A tyrosine on a surface loop, next to a strand bearing methionine and phenylalanine, marks this site on the ubiquitin-conjugating enzyme E2 of Giardia intestinalis. It offers both a ring for packing and a hydroxyl for hydrogen bonding. All complexes described here were modeled, and the binding outcomes are predictions drawn from them, not measurements.

Target sequence: MSISRLQSEFKRLQLMPPRYMFVDFDGIDLSEWEICMIGPASSPYEACLFHVHLSIGREYPISPPTITFNSRILHPNISDRGLVCPNLVNKDWTHTMGIQDLMELLQDILLTPRMEKAYLMDICAARLYASDVRALTQEMAKMSS

Starting binder sequence: MTREDLAKLRELNFKAFLAAAKVVLEKYGPGSPEFKKAKKEIDKLYDEANEIITKAVLEEEKK

Predicted structure:
Amino acid sequence: MSISRLQSEFKRLQLMPPRYMFVDFDGIDLSEWEICMIGPASSPYEACLFHVHLSIGREYPISPPTITFNSRILHPNISDRGLVCPNLVNKDWTHTMGIQDLMELLQDILLTPRMEKAYLMDICAARLYASDVRALTQEMAKMSS
Amino acid sequence: MTREDLAKLRELNFKAFLAAAKVVLEKYGPGSPEFKKAKKEIDKLYDEANEIITKAVLEEEKK
């Protein structure tokens, strides 16, 4: 685990966060990150608040973090326990990438869920997204209140 | 203005946006024309405040 790299990433993300995101912890334990993000416009997750946890392993940045949504979410690539699909996180991960790249990936999959079978973590959410996005949107609005 | 102050302003802008968006979502419902119109104005204010904060961060980096 590269502590100096994680310290640099934390400081930069506090001052220059991506749009609709904010790093929500004190930076003392850099192996465990808490991030708040708001779902992107034109998605079923618009205006929803998500609390996301990143668990940074000892092999970071060789291996990506484990990503868990602590907020309730109905999403094809996120399990009912909040685990973001590891296959999806690892797909394009390289050691030159960082926490900001993962935050951007999360916004991208919230906007455009990945419907390939290898990335599905919640079949019920996948069926709802595919057949009735309006109902999914209404369920998400109820869950976020 | 310190770096700590600027980070706090980012947090305050985020929380203000969230509070406003929730009120509008509850009042009009997701996907309604009224929600879309009100949300557009909230997004504009959020982005404008963030632009001001970004300028201040860049000025601090010059010191």

The binder had 63 residues, with two helices joined by a loop. Its first helix set Phe14, Phe17 and Leu18 against a hydrophobic patch that included target Tyr20, Phe22, Ile38 and Leu49. Its second helix supplied hydrogen bonds to target Tyr20 and salt bridges to target Arg12, Arg19 and Glu46.

The first design carried Glu11→Asp in the first helix and was predicted to bind worse than the start. Both acids lay against target Phe22. Aspartate keeps the charge but is one methylene shorter, so it may have covered the ring less well.

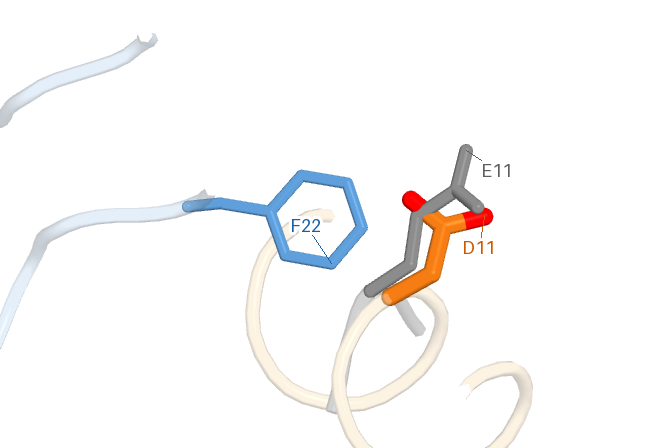
Glu11→Asp beside target Phe22, with the old side chain gray, the new one orange and the target residue blue. These views use one predicted model apiece and draw its polar contacts as dashes; the discussion ignores those that don't recur across predictions.

Glu11→Trp with Lys22→His was also predicted to bind worse than the start. The tryptophan reached target Asp24 as well as Phe22, while binder position 22 had no lasting contact in either form. Elsewhere, binder Phe14 left target Leu49, and binder Glu61 lost its salt bridge to target Arg12. The bulky ring may have disturbed the fit, though the changes were not separated.

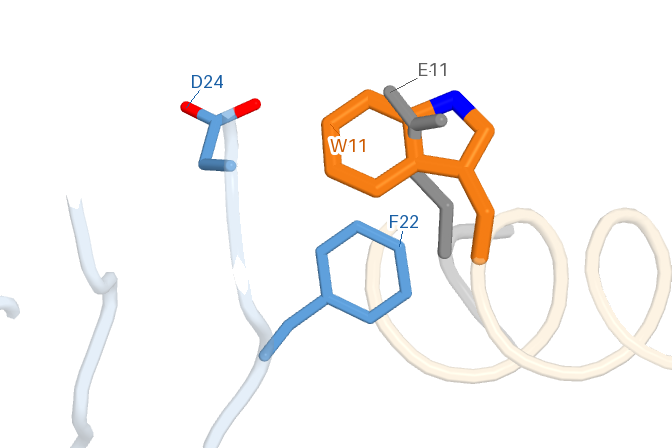
Glu11→Trp with target Phe22 and Asp24.

With Ala7→Leu and Thr54→Met, one in each helix, predicted binding was far worse than for the start. Ala7 had grazed target Gln14 and Leu15, and Thr54 had rested on target Met16. Both replacements are larger and may have crowded the interface, but no reliable placement emerged to confirm this.

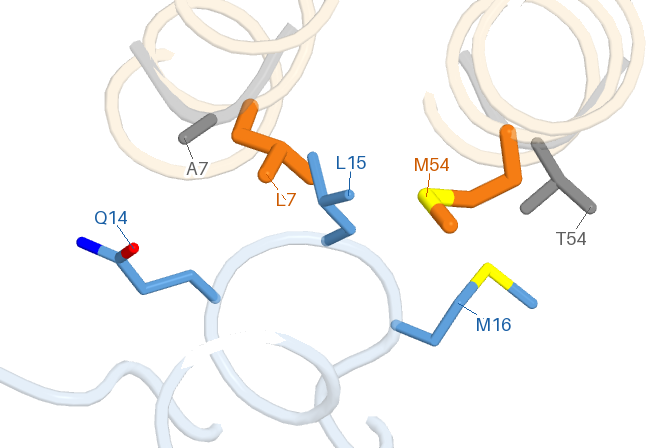
Thr54→Met and Ala7→Leu, overlaid on the earlier pose, with target Gln14, Leu15 and Met16.

Asp43→Leu and Val57→Leu, both in the second helix, gave a design predicted to bind far worse than the start. Asp43 had hydrogen-bonded to target Tyr20, and Val57 had touched target Met16. A leucine side chain cannot form that bond, a plausible cost, although the new complex was too uncertain to interpret.

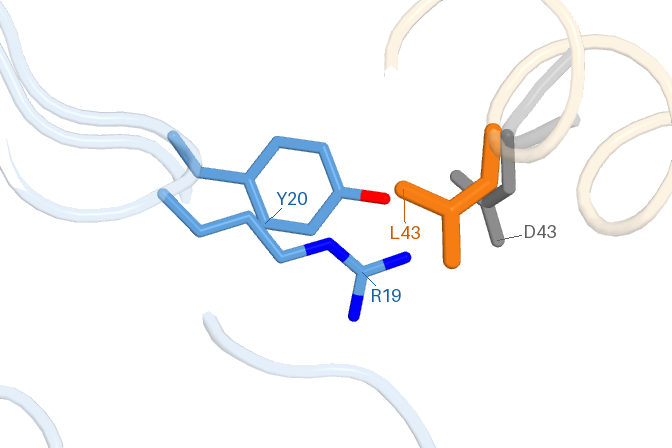
Asp43→Leu, placed on the earlier pose near target Arg19 and Tyr20.

The pair Thr54→Trp and Val57→Glu was predicted to bind far worse than the start. Both original residues had leaned on target Met16. A large ring and a charge may be poor neighbors for that nonpolar side chain, but the model gave no dependable view of them.

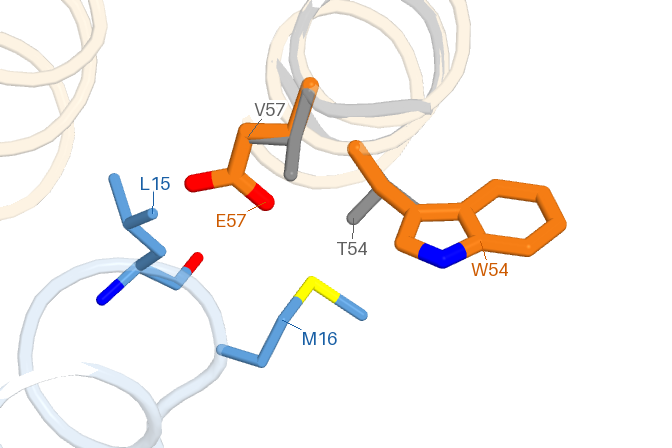
Val57→Glu and Thr54→Trp, superimposed on the earlier pose, with target Leu15 and Met16.

For Ala7→Glu with Arg10→Phe, in the first helix, the prediction was again far worse binding than the start. Arg10 had lain against target Pro17 and hydrogen-bonded to the backbone of target Leu15. The variant's position was unresolved, but phenylalanine has no side-chain donor to replace that bond.

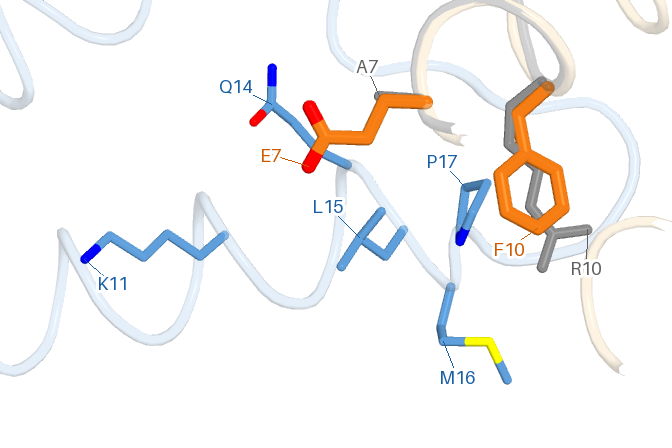
Arg10→Phe and Ala7→Glu, laid onto the earlier pose near target Gln14, Leu15 and Pro17.

Glu11→Lys alone was predicted to bind about as well as the start, which remained the best design so far. Lysine kept the contact with target Phe22 and added a salt bridge to target Asp24. Binder Tyr46 gained contacts with target Arg19, but target Tyr20 lost its packing with binder Phe17 and its hydrogen bonds to binder Asp43 and Tyr46. Gains and losses may have cancelled. Considered with aspartate and tryptophan, this suggested that a long, flexible side chain mattered more here than the sign of its charge.

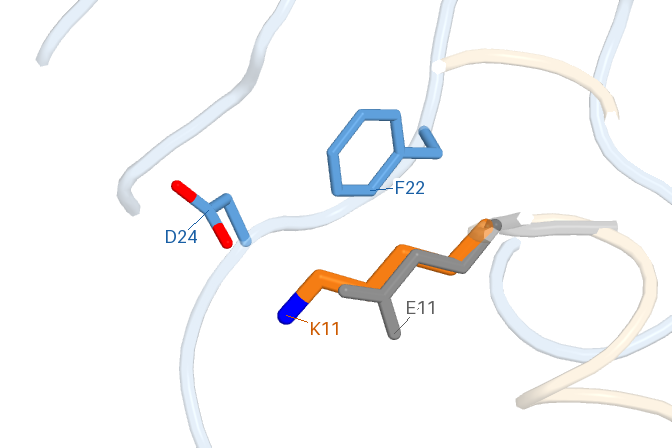
Glu11→Lys with target Phe22 and Asp24.

Ala21→Ser, in the first helix, made predicted binding worse than that of the start. Alanine had lightly brushed target Ala47, whereas serine held no steady contact. Binder Lys39 lost its salt bridge to target Glu46, and binder Phe17 and Asp43 parted from target Tyr20, although binder Tyr46 picked up target Arg19. A hydroxyl may have been awkward in this nonpolar spot, at least in the starting design.

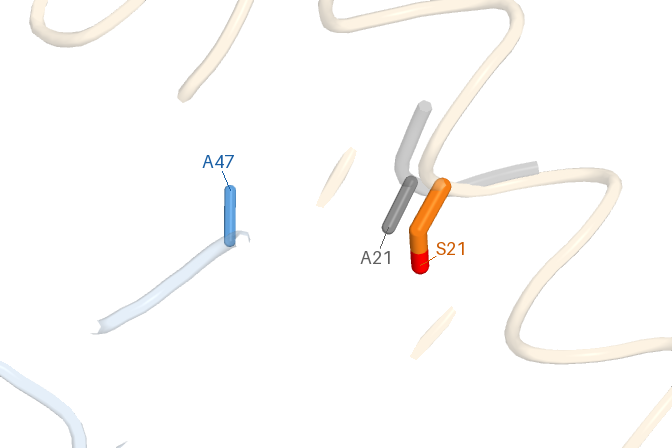
Ala21→Ser beside target Ala47.

A design combining Arg10→Met and Glu61→Gln was predicted to bind far worse than the start. Methionine cannot make arginine's hydrogen bond to the backbone of target Leu15, and glutamine, near the end of the second helix, lacks the charge that paired with target Arg12. Either loss could have mattered, and the variant could not be placed with confidence.

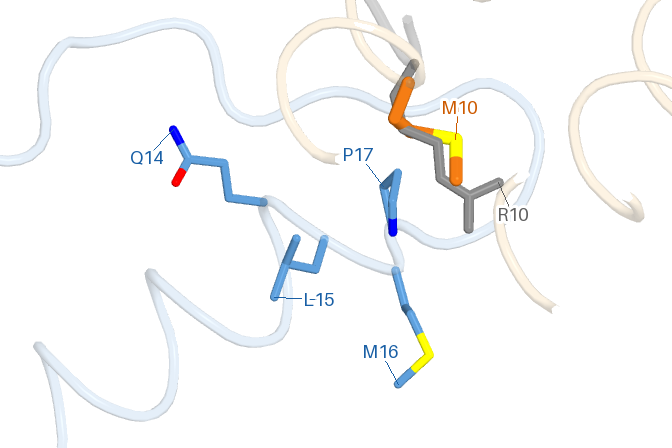
Arg10→Met, overlaid on the earlier pose, with target Gln14, Leu15, Met16 and Pro17.

Arg3→Leu, early in the first helix, and Pro30→Val, in the loop, were together predicted to bind better than the start. Leucine met target Leu15 as arginine had, and valine took over proline's contacts with target Thr137 and Ala141. Binder Val57 left target Met16. These contacts do not explain the gain, though a nonpolar partner may suit target Leu15. Both changes were carried forward.

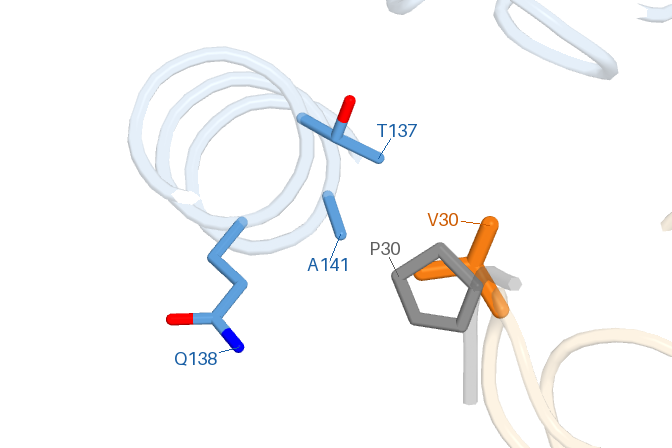
Pro30→Val with target Thr137, Gln138 and Ala141.

Adding Ala7→Lys and Phe35→Tyr produced a design predicted to bind far worse than the best design so far. Binder position 7 stayed against target Gln14, and the tyrosine, in the second helix, kept its packing with target Glu46 while adding a hydrogen bond. Despite new contacts with target Arg19 and Ala47, binder Phe14 lost target Cys36, and binder Phe17 and Asp43 lost target Tyr20. Those central losses probably outweighed the additions.

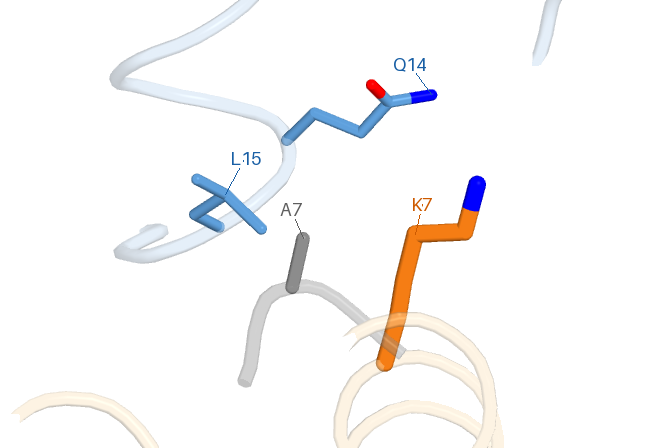
Ala7→Lys beside target Gln14 and Leu15.

With the loop changes Gly29→Glu and Val30→Pro, the binder was predicted to bind better than the best design so far. Glycine had made no persistent contact, while glutamate hydrogen-bonded to target Gln138. The restored proline sat on target Thr137 and Ala141, as valine had, and binder Lys39 gained a hydrogen bond to target Tyr20 and packing with target Ala47. The added bonds and a stiffer loop may both have helped. Leu3, Glu29 and Pro30 went forward.

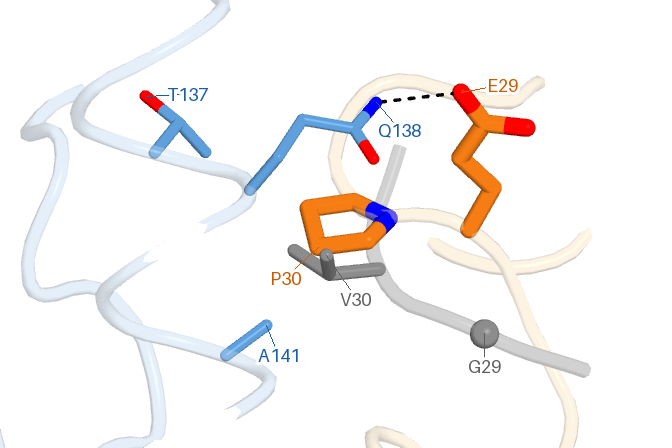
Val30→Pro and Gly29→Glu with target Thr137, Gln138 and Ala141.

Leu3→Phe left predicted binding about level with the best design so far, and leucine was retained. Either side chain rested on target Leu15, and binder Val57 regained target Met16. An aromatic ring apparently offered little beyond what leucine supplied.

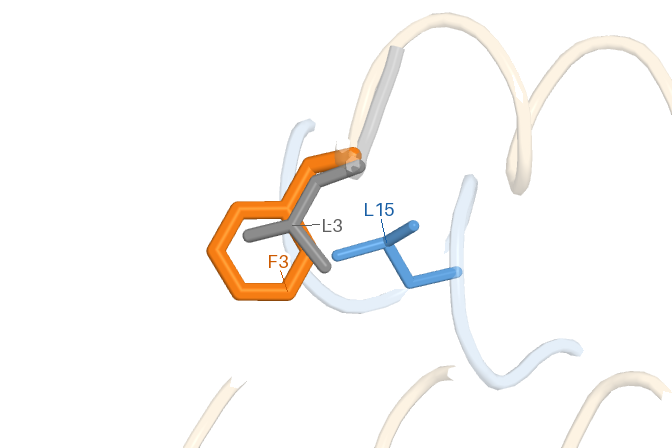
Leu3→Phe beside target Leu15.

Phe17→Val with Lys39→Met was predicted to bind far worse than the best design so far. Phe17 had covered target Tyr20 and Ile38, while Lys39 had bonded to target Tyr20 and Glu46. The binder now sat differently, with valine on target Phe22 and methionine on target Tyr20 and Ile38. Removing both a ring and a charge may have taken away what fixed its orientation.

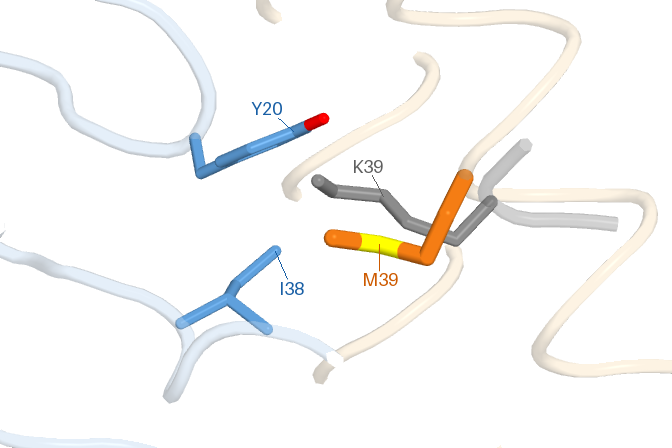
Lys39→Met with target Tyr20 and Ile38, the old binder laid onto the new pose.

Ala7→Leu returned alongside Val57→Trp, and predicted binding was far worse than for the best design so far. The binder shifted: position 7 moved from target Gln14 to Asp26, and position 57 spread from target Leu15 onto Gln14 as well. Binder Leu3, Phe17 and Glu29 lost target Leu15, Tyr20 and Gln138, respectively. Every enlargement of Ala7 had fared badly, suggesting limited room, but each had come with another change.

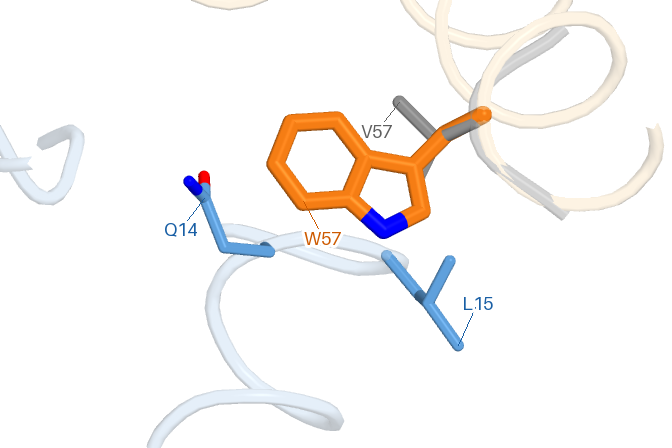
Val57→Trp with target Gln14 and Leu15, the old binder superimposed on the new pose.

Phe35→Tyr and Asp43→Gln together were predicted to bind worse than the best design so far. The tyrosine traded packing against target Glu46 for a hydrogen bond. Glutamine only skimmed target Tyr20 and Ala41, giving up aspartate's hydrogen bond to the former. Although binder Phe14 gained target Met37 and Leu49, the binder's loop came away from target Thr137, Gln138 and Ala141, which may have added to the cost.

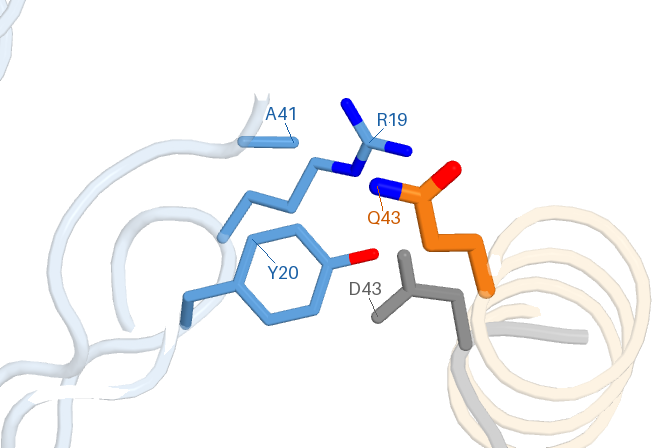
Asp43→Gln with target Arg19, Tyr20 and Ala41.

The single change Leu18→Ala was predicted to bind better than the best design so far and was kept. Leucine had pressed against target Leu49, while alanine scarcely reached that residue or target Ile38. Binder Phe14, one helical turn away, gained target Met37 and Leu49. The smaller side chain probably let that ring settle more fully, even though binder Glu11 came close to the like-charged target Asp24.

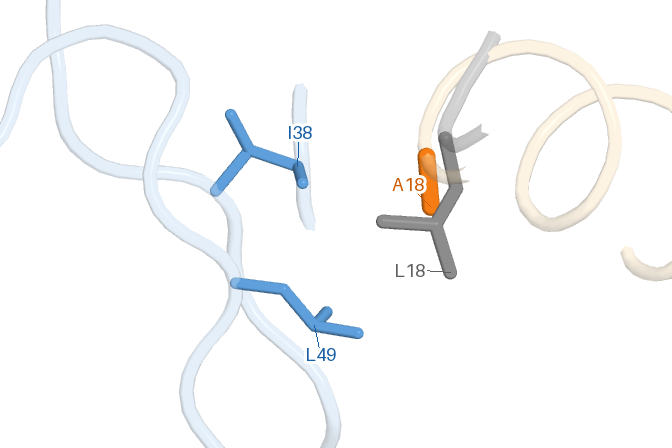
Leu18→Ala with target Ile38 and Leu49.

For Ala21→Ser with Leu25→Ile, predicted binding was about the same as for the best design so far, and neither was adopted. Binder position 21 still touched target Ala47, and position 25 still met target Ala47, Cys48 and Ala141. The salt bridge from binder Lys39 to target Glu46 disappeared, as it had with serine before. Serine's earlier penalty thus seemed to depend on its surroundings, perhaps binder positions 18 and 25.

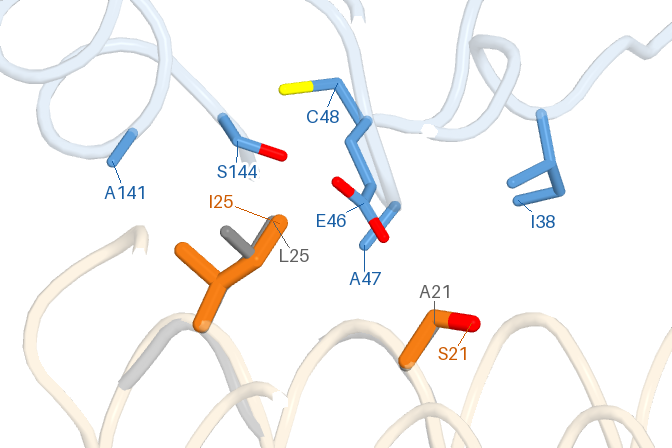
Leu25→Ile and Ala21→Ser near target Glu46, Ala47, Cys48 and Ala141.

Phe14→Met and Lys39→Arg yielded a design predicted to bind far worse than the best design so far. Methionine kept much of the ring's patch but missed target Met21 and Leu49. Arginine hydrogen-bonded to the backbone of target Gly39 and Glu46, in place of lysine's salt bridge and its bond to target Tyr20. Binder Lys15 also lost a salt bridge to target Asp24. Thinner packing and redirected polar contacts may both have contributed.

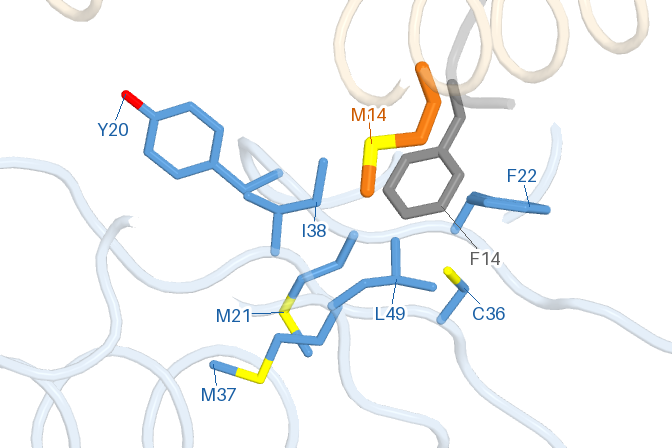
Phe14→Met among target Tyr20, Met21, Phe22, Cys36, Met37, Ile38 and Leu49.

The best design overall differed from the start by Arg3→Leu, Leu18→Ala and Gly29→Glu, and was predicted to bind far better than it.

Final binder sequence: MTLEDLAKLRELNFKAFAAAAKVVLEKYEPGSPEFKKAKKEIDKLYDEANEIITKAVLEEEKK

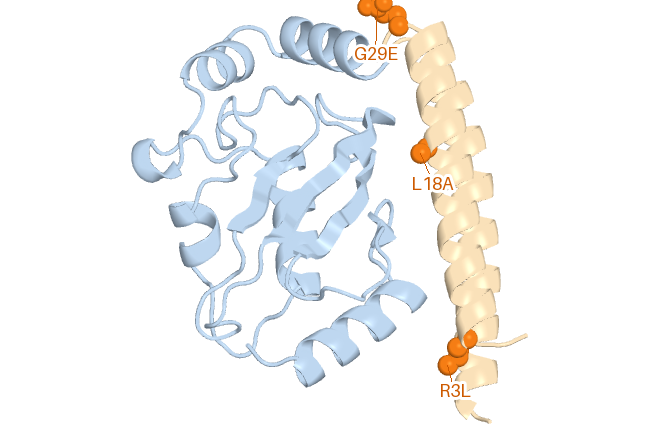
The whole final complex, with the target pale blue, the binder pale orange and the side chains that differ from the start as orange spheres.

The predictions favored an aromatic center, with binder Phe14 spread across the target's strands, binder Phe17 on target Tyr20 and Ile38, and a small neighbor at binder position 18. Around it, they favored keeping the polar contacts: binder Arg10 to the backbone of target Leu15, binder Lys39 to target Glu46 and Tyr20, and binder Asp43 and Tyr46 to that same tyrosine. At the edges, the preferred designs had a hydrophobic residue at binder position 3, a long flexible one at 11, and a loop glutamate reaching target Gln138.

The predictions disfavored designs that enlarged binder Ala7, Thr54 or Val57, put tyrosine at binder position 35, or replaced the central rings or binder Arg10, Lys39 or Asp43. Those warnings all came from paired changes, so they applied more firmly to the combinations than to any one residue.